Reshaping an antibody against a Treponema dehydratase

The target is hydroxymyristoyl-ACP dehydratase from Treponema sp.: MKTHSIDNEIVVDRSNASVTLELFIGKESDFFDGHFPQFKLIPAVGQFELISRFSKKYFGVSRSVFSIKRMKFSSPILPDSKLLMKLEHDSIKNLISFKMWSSSDEARVYSSGTFQAVKSDE

The starting binder is an antibody Fv: VH: EVQLVESGGDLVKPGGSLKLSCAASRFTFSDYSMSWVRQTPDKRLEWVATILIGGGTTYYPDSVKGRFTISRDNAKNTLYLQMSSLRSEDTAMYYCARNEDFYPDYWGQGTSVTVSS VL: DVVMTQTPLSLPVSLGDQASISCRSSQSVDNFGSFKYLHWYLQKPGQSPKVLMYKNSNRASGVSDRFSGSGSGTDFTLKISRVEAEDLGVYFCSQVHKVRLTFGAGTKLELK

Co-folded model of the target and the binder:
């Protein structure tokens, strides 16, 4: 069905096993239209939704229901934030690792973690 | 093979300005983040600037922040470094580098900058 | 900020020797998921640096299997099983933390 990534993600670095994306999360973003319609911020569940969407888009994988890997969500993302998301796919161990942080304040980490990945259904 | 050719190095006085260029060929320039790295006379390597894909986001160490500006023209396959308020400690060989996963995987041959009275 | 310390700074060898170069980081190397973002460069005399090893243990294209990289956390090692004349030069370790690069001071591999 029509579930879209955020319209304005930009690939800012890439390798065979990794991608780094620049995101601008505007207050008028269509990211909020179906998922978080009343939010002034993006909490942990919204951050994982972003991570899951881009893991699927760039590596064709989703979180395994049996995942026991650690994930930390340290700060909410405010509207009109510019951020970086790094994703790494270890296709041998079937892991996705992620980190999101502010592009304007490198010390402000929103989330990081690792989860077991499986090939996504379409 | 990836080719990077730097130019524009010169002898300049302290407080002066200089613009370096790097011509890129034999790869899709717009698909890569790019860096400048310098080698000082004592042969140490020092990162100077990075520009991400798309050209909208740049990074600098404190030693050059506010004095140097990295830019790119993807239509011309060219990377630039605008240097101003030059100091003697900016004397170095300046290398253009292509990044993969933010580390340089290919380096040019360098262009020499000397800042001296 | 991150400081990369290489030892030794000069490594005299005979051809055919094993060689070992140490790199220590003042902070744990970015150990993001399964990969260690620690890299090695070789600068031969009169040339620019070239990537030798990336993400610790991966050899760049065309690099001999005589080279191996290992380590974790703050301590990393580059080994050359049998030194050849084309291996002579200065070896630099480097790490990337987010987008910021730091380099060690270099180790000069030279004939006795």
């Amino acid at each position: 069905m029509k579930t879209h990534s955020i319209d304005n993600e930009i690939v800012v670095d890439r390798s065979n096993a990794s991608v780094t994306l620049e995101l601008f999360i505007g207050k008028e973003s269509d990211f909020f239209d179906g998922h978080f319609p009343q939010f002034k911020l993006i909490p942990a569940v919204g951050q994982f939704e972003l991570i899951s969407r881009f893991s699927k888009k760039y590596f064709g994988v989703s979180r395994s229901v049996f995942s026991i890997k650690r994930m930390k969500f340290s700060s909410p993302i405010l509207p009109d934030s510019k951020l970086l998301m790094k994703l790494e796919h270890d296709s041998i161990k079937n892991l996705i690792s992620f980190k999101m942080w502010s592009s304007s304040d490198e010390a402000r980490v929103y989330s990081s973690g690792t989860f077991q990945a499986v090939k996504s259904d379409e | 093979e990836v080719q990077l050719v730097e130019s524009g190095g010169d002898l300049v006085k302290p407080g002066g300005s200089l613009k370096l260029s790097c011509a890129a060929s034999r790869f899709t320039f717009s698909d890569y983040s790019m860096s400048w790295v310098r080698q000082t006379p004592d042969k140490r390597l020092e990162w100077v600037a990075t520009i991400l894909i798309g050209g909208g986001t740049t990074y600098y160490p404190d030693s050059v922040k506010g004095r140097f500006t990295i830019s790119r023209d993807n239509a011309k396959n060219t990377l630039y470094l605008q240097m101003s308020s030059l100091r003697s400690e900016d004397t170095a060989m300046y290398y253009c580098a292509r990044n993969e996963d933010f580390y340089p995987d290919y380096w040019g041959q360098g262009t020499s900058v000397t800042v001296s009275s | 900020d991150v400081v990369m310390t290489q030892t030794p700074l000069s490594l005299p060898v005979s051809l055919g020797d094993q060689a070992s170069i140490s790199c220590r980081s003042s902070q744990s190397v970015d150990n993001f998921g399964s990969f260690k973002y620690l890299h090695w460069y070789l600068q031969k005399p009169g040339q620019s640096p070239k990537v030798l090893m990336y993400k610790n243990s991966n050899r760049a294209s065309g690099v001999s299997d005589r080279f191996s990289g290992s380590g974790s956390g703050t301590d990393f090692t580059l080994k050359i099983s049998r030194v050849e004349a084309e291996d002579l030069g200065v070896y630099f370790c480097s790490q990337v933390h987010k987008v910021r690069l730091t380099f060690g001071a270099g180790t000069k591999l030279e004939l006795k």

The site lies mostly on beta strands. VH meets the stretch around Val12 and Asp13, while VL covers a charged surface that includes Lys86, Glu88, Asp90 and Lys99 and reaches the loop residue Glu106. Antibody residues carry a VH or VL label and are numbered sequentially along each chain; unlabelled residues are the target's. Each variant is compared with the parent, the best design so far. All structures and binding outcomes here are computed, not measured.

1. Q: VL serine 34 to aspartate replaces a CDR-L1 residue that hydrogen-bonds to Asp90. Is the variant predicted to bind more tightly than the parent? A: No, far less tightly, and it finds no reliable pose. With the loop in this position, two carboxylates would face each other and probably repel.

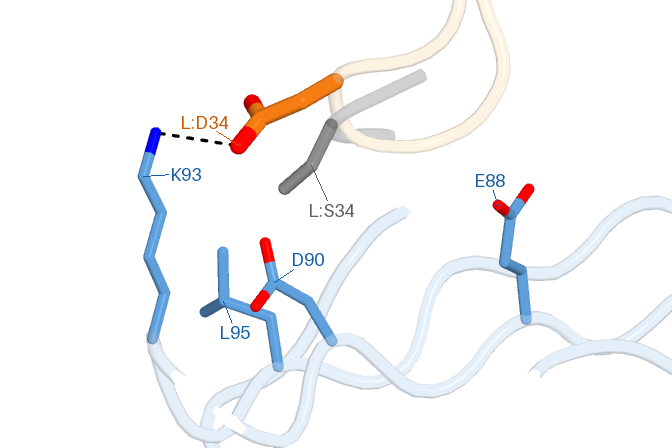
VL serine 34 to aspartate near Glu88, Asp90 and Leu95, with the old side chain gray, the new one orange and target residues blue. Dashes in these pictures mark polar contacts in a single prediction; some don't hold up in repeat predictions, and the text doesn't count them.

2. Q: This variant combines VH isoleucine 53 to serine, VL glycine 33 to aspartate and VL histidine 97 to proline. The isoleucine, in CDR-H2, lies against Val11, Val12 and Asp13 and shares a backbone hydrogen bond with Val12. The glycine grazes Glu88, Ser97 and Thr114; the histidine makes no lasting contact. Would predicted binding get worse or better? A: Much worse, with no dependable pose. Lost hydrophobic packing, an acid near Glu88 and a proline constraining CDR-L3 are all plausible causes.

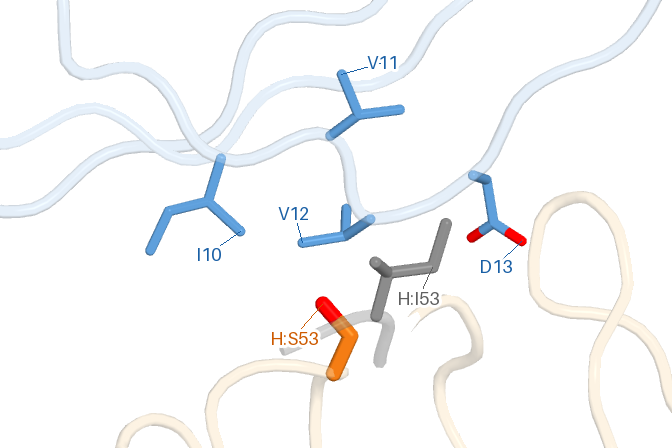
VH isoleucine 53 to serine beside Val11, Val12 and Asp13.

3. Q: VH glutamate 100 to leucine alters a CDR-H3 residue resting on Ser15. Does that leave predicted binding better or worse? A: Neither; it looks about equal, so the parent stays. Leucine rests on Ser15 too, suggesting that this contact needs no charge.

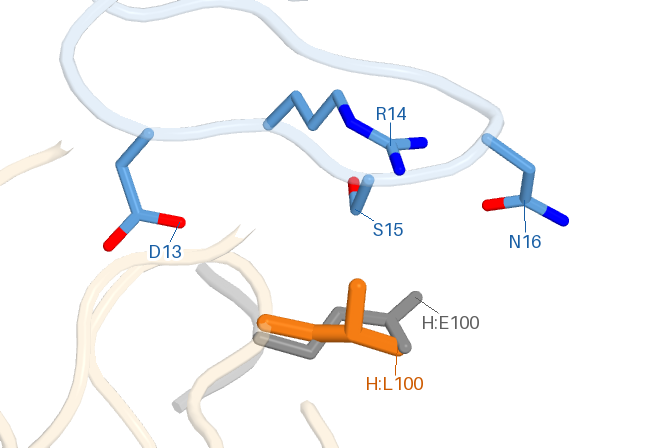
VH glutamate 100 to leucine near Arg14, Ser15 and Asn16.

4. Q: Take VH asparagine 99 to tyrosine, VH phenylalanine 102 to leucine and VL phenylalanine 32 to tyrosine. The asparagine brushes Asp13. VH Phe102 presses on Asp13 and Thr20, with a backbone hydrogen bond to Asp13, while VL Phe32 lies across Lys86, Glu88 and residues 97 to 99. Is tighter binding expected? A: No, far weaker, and no convincing pose emerges. Altering two well-packed rings at once may be too disruptive, though no single mutation can be blamed.

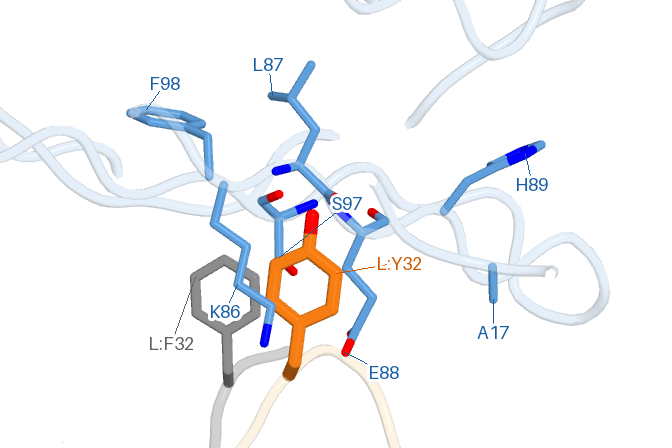
VL phenylalanine 32 to tyrosine near Lys86, Glu88 and Ser97, with the variant laid onto the parent's pose.

5. Q: Would VL phenylalanine 32 to tyrosine alone, on that same patch between Lys86 and Lys99, make modelled binding worse or better? A: Worse, again without a reliable pose. The added hydroxyl may lack room or a hydrogen-bond partner. The drop is smaller than in variant 4, suggesting that the VH pair added harm there.

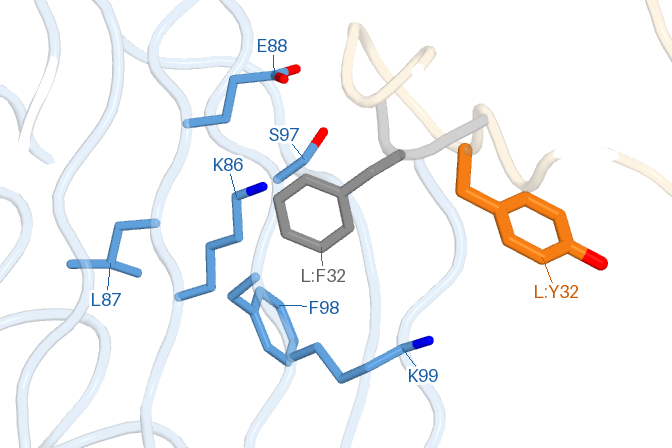
VL phenylalanine 32 to tyrosine near Lys86, Glu88 and Lys99, with the variant laid onto the parent's pose.

6. Q: VL lysine 98 to glutamine changes a CDR-L3 residue that leans on Trp101 and hydrogen-bonds to the Glu106 backbone. Does predicted binding come out better or worse? A: Far better, and this variant becomes the parent. Glutamine keeps both contacts and adds packing and a hydrogen bond with Lys99. VH Tyr59 also gains a hydrogen bond to the Ser103 backbone. A neutral amide probably suits this spot because it can accept a bond from Lys99, which another lysine would repel.

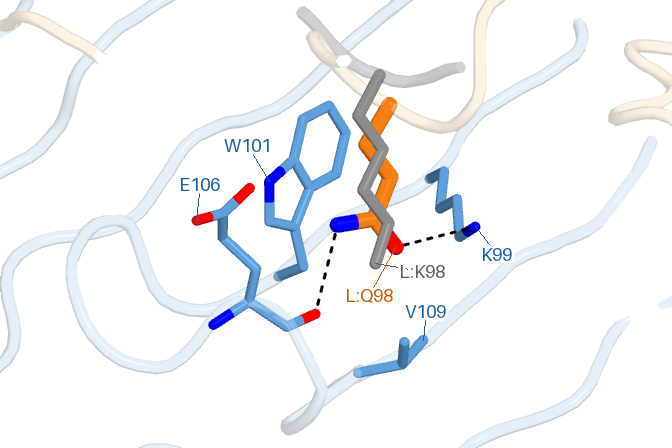
VL lysine 98 to glutamine among Lys99, Trp101 and Glu106.

7. Q: Here VH isoleucine 53 to serine joins VH threonine 57 to serine and VL phenylalanine 32 to glycine. The isoleucine covers Val12 and Asp13, the threonine hydrogen-bonds to Glu22, and the ring contacts Lys86 and residues 97 to 99. Is this variant predicted to bind more tightly? A: No, far less tightly, with no settled pose. Stripping a large hydrophobic side chain from each chain likely removes too much packing.

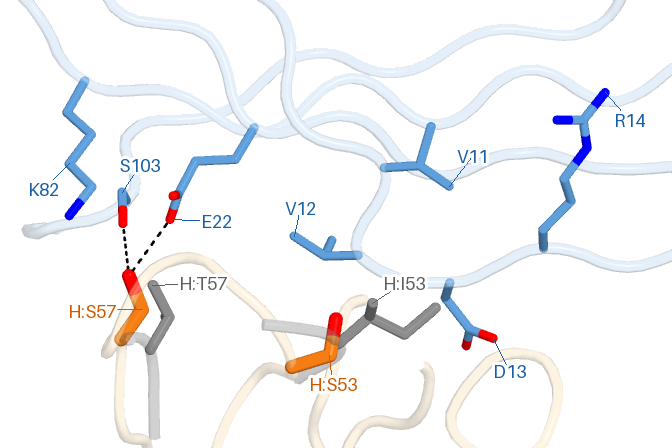
VH isoleucine 53 to serine and VH threonine 57 to serine near Val12, Asp13 and Glu22.

8. Q: Consider VH tyrosine 59 to glutamate, VH glutamate 100 to glutamine and VL phenylalanine 35 to leucine. The tyrosine touches Glu106 and bonds to the Ser103 backbone, the glutamate rests on Ser15, and the phenylalanine covers Glu88 and Asp90. Would expected binding be worse or better? A: Much worse. VH Glu59 sits close to Glu106, VH Gln100 only skims Arg14 and Ser15, and VL Leu35 reaches Glu88 alone. VH Asp101 loses its backbone bond to Asp13. Charge repulsion and thinner packing may both contribute.

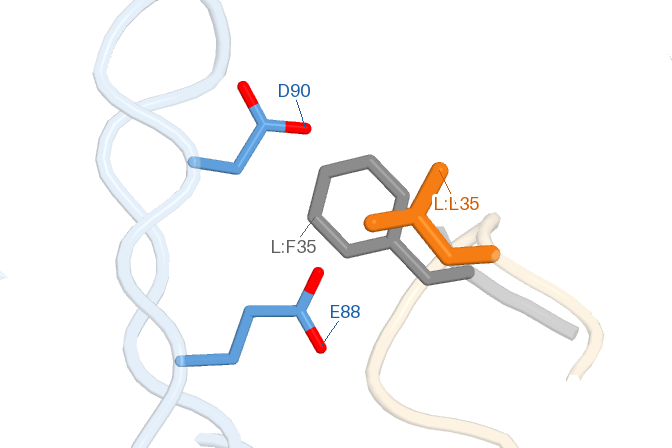
VL phenylalanine 35 to leucine beside Glu88 and Asp90.

9. Q: Three VL mutations come together: serine 34 to isoleucine, tyrosine 37 to phenylalanine and arginine 100 to lysine. The serine hydrogen-bonds to Asp90, the tyrosine does so to Lys86 and Glu88, and the arginine forms a salt bridge with Glu106. Is predicted binding better or worse? A: Worse. VL Ile34 now contacts Lys99, Ser112 and Gly113, while VL Phe37 and VL Lys100 merely touch Glu88 and Glu106, respectively. VH Asp101 also loses its bond to Ser18. The new packing apparently cannot repay so many lost polar interactions.

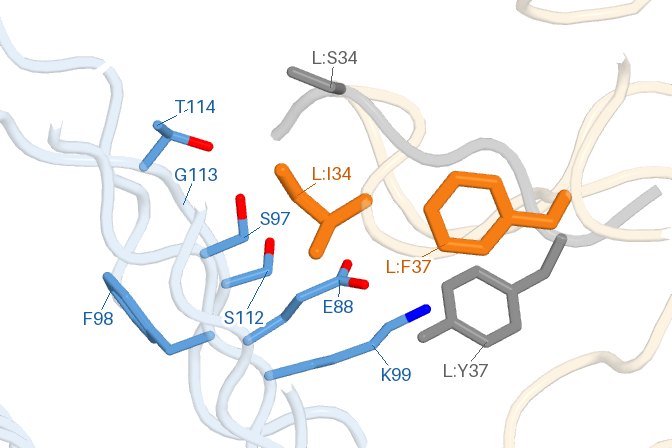
VL serine 34 to isoleucine and VL tyrosine 37 to phenylalanine near Glu88, Lys99 and Ser112, with the old binder laid onto the new pose.

10. Q: This variant carries VH isoleucine 53 to methionine, VL glycine 33 to glutamate and VL serine 34 to phenylalanine. The isoleucine covers Val12 and Asp13, the glycine backbone bonds to Ser97, and the serine bonds to Asp90. Is tighter binding predicted? A: No, about as tight, so the parent stays. Methionine preserves the isoleucine's contacts and reaches Val11. VL Glu33 pairs with Lys99, VL Phe34 lies on residues 112 to 114, and CDR-L1 picks up Arg70 and Lys72. Those gains may be offset as VL Tyr37 lets go of Lys86 and VH Asp101 loses its backbone bond to Asp13.

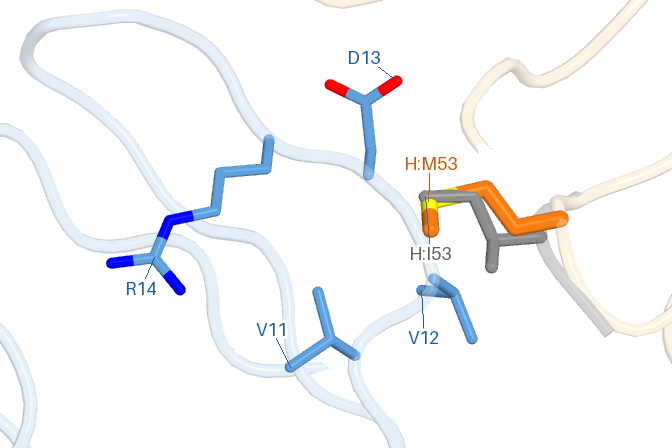
VH isoleucine 53 to methionine beside Val11, Val12 and Asp13.

11. Q: VL serine 34 to aspartate returns, now on the parent carrying VL Gln98, where the serine still bonds to Asp90. Would modelled binding get worse or better? A: Far worse, with no trustworthy pose. The glutamine apparently does nothing to relieve the likely repulsion from Asp90.

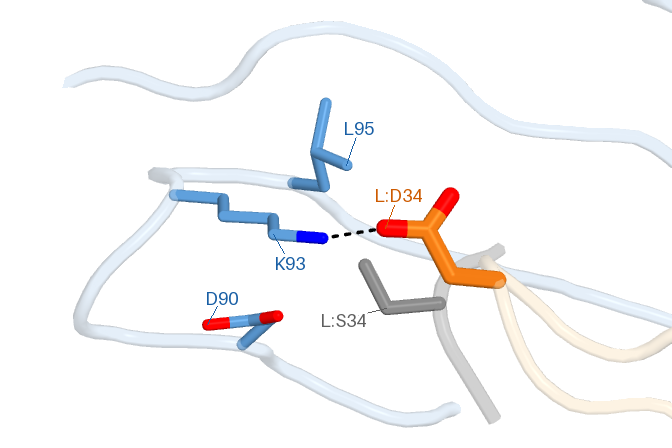
VL serine 34 to aspartate near Asp90, Lys93 and Leu95.

12. Q: Now VL serine 34 to aspartate comes with VH threonine 57 to serine and VL valine 96 to serine. VL Ser34 bonds to Asp90, the threonine bonds to Glu22, and the valine, in CDR-L3, has no regular target contact. Is predicted binding better or worse? A: Better, and all three mutations enter the new parent. VL Asp34 forms a salt bridge with Arg70, hydrogen-bonds to Thr114 and touches Leu95. VH Ser57 keeps the Glu22 bond, and VL Ser96 grazes Lys86. Elsewhere, VH Phe102 gains Trp101 and VH Ser33 bonds to the Val12 backbone, while VH Tyr59 loses its contacts. CDR-L1 seems to have shifted, giving the aspartate a positive partner. Since that mutation fares badly alone, one or both serines probably permit the shift, though the contacts do not show how.

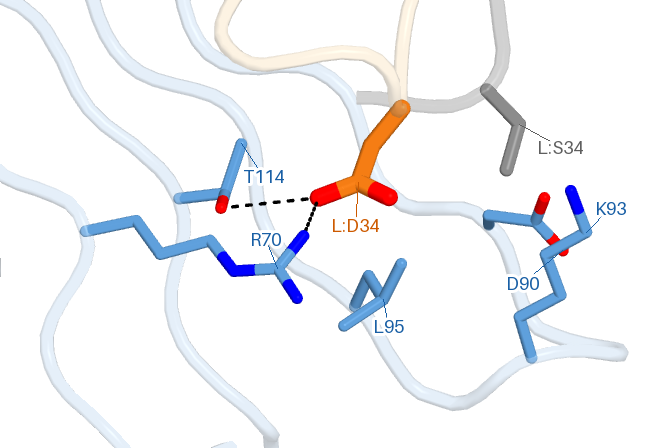
VL serine 34 to aspartate among Arg70, Asp90, Leu95 and Thr114.

13. Q: VL asparagine 31 to glutamate replaces a CDR-L1 residue that now hydrogen-bonds to Ser97 and the backbones of Phe98 and Gly113. Is the variant expected to bind more tightly? A: No, less tightly. Glutamate only touches Ser97, VL Phe32 loses Ser112, and VL Tyr37 loses its bond to Ser97. The short amide both donates and accepts hydrogen bonds, which a longer carboxylate probably cannot imitate here.

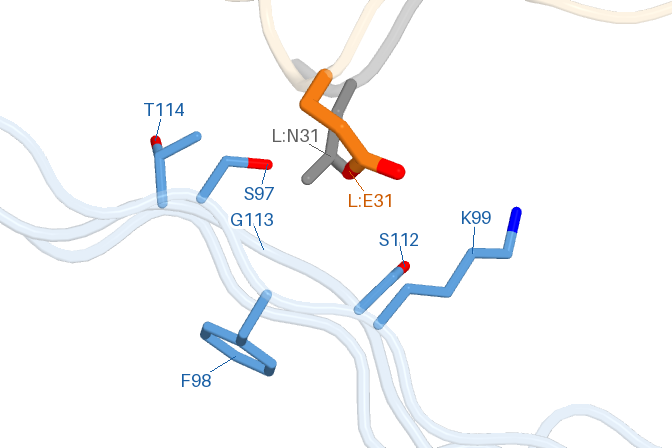
VL asparagine 31 to glutamate near Ser97, Phe98 and Gly113.

14. Q: VL phenylalanine 35 to isoleucine swaps out a ring spanning Glu88, Asp90, residues 95 to 97 and Thr114. Would predicted binding be worse or better? A: Worse. Isoleucine reaches only Glu88, as leucine does in variant 8. Hydrogen bonds from VH Ser33, VH Asp101 and VL Asn31 disappear, although VH Asp101 regains a backbone bond to Asp13. A flat ring likely covers this surface better than a smaller branched chain.

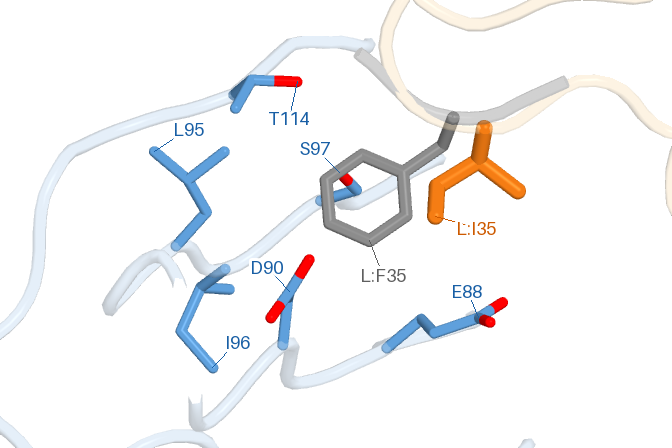
VL phenylalanine 35 to isoleucine near Glu88, Asp90, Leu95 and Ser97.

15. Q: Take VH serine 57 to tyrosine, VH phenylalanine 102 to isoleucine and VL serine 96 to leucine. VH Ser57 bonds to Glu22, the ring contacts Asp13, Thr20, Lys86 and Trp101, and VL Ser96 brushes Lys86. Does predicted binding end up better or worse? A: Far worse, and no credible pose remains. Enlarging both serines may cause crowding, and isoleucine may not fill the ring's place, but these effects cannot be separated.

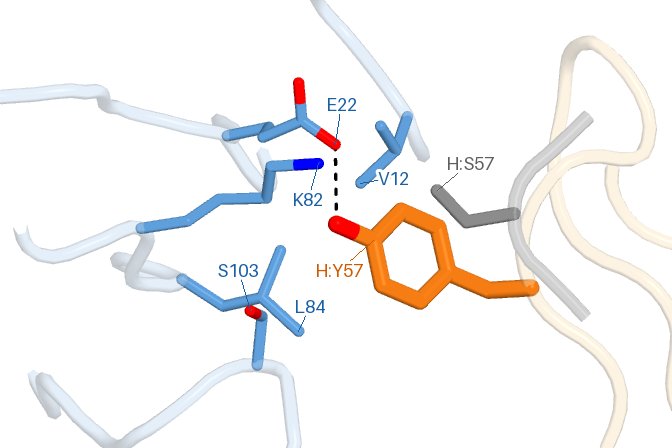
VH serine 57 to tyrosine near Val12, Glu22 and Leu84.

The best design is variant 12, with VH Ser57, VL Asp34, VL Ser96 and VL Gln98. Its modelled interface is well defined, and it is predicted to bind far better than the starting antibody: VH: EVQLVESGGDLVKPGGSLKLSCAASRFTFSDYSMSWVRQTPDKRLEWVATILIGGGSTYYPDSVKGRFTISRDNAKNTLYLQMSSLRSEDTAMYYCARNEDFYPDYWGQGTSVTVSS VL: DVVMTQTPLSLPVSLGDQASISCRSSQSVDNFGDFKYLHWYLQKPGQSPKVLMYKNSNRASGVSDRFSGSGSGTDFTLKISRVEAEDLGVYFCSQSHQVRLTFGAGTKLELK

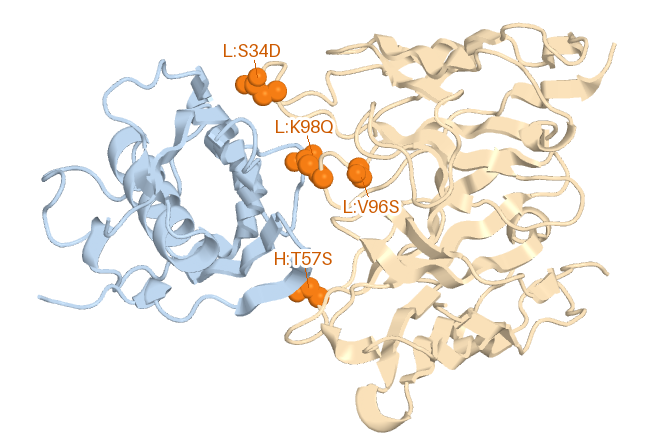
The final complex, with the target pale blue, the binder pale orange and side chains that differ from the start as orange spheres.

So what does this target want? In VL, the predictions favor a neutral amide at 98 beside Lys99, asparagine at 31 to bond with the strands, and phenylalanine at 32 and 35 for broad packing. They favor aspartate at VL 34 only when it can reach Arg70, seen here with serines at VH 57 and VL 96.

Evidence from combined mutations is less direct. It points to a sizeable hydrophobic residue at VH 53 over Val12, a small hydroxyl at VH 57 for Glu22, phenylalanine at VH 102 and tyrosine at VL 37 for Glu88. VH 100 appears tolerant of leucine. The predictions discourage shrinking the packed rings, adding a hydroxyl at VL 32, and placing an acid against Asp90 or Glu106 without a positive partner.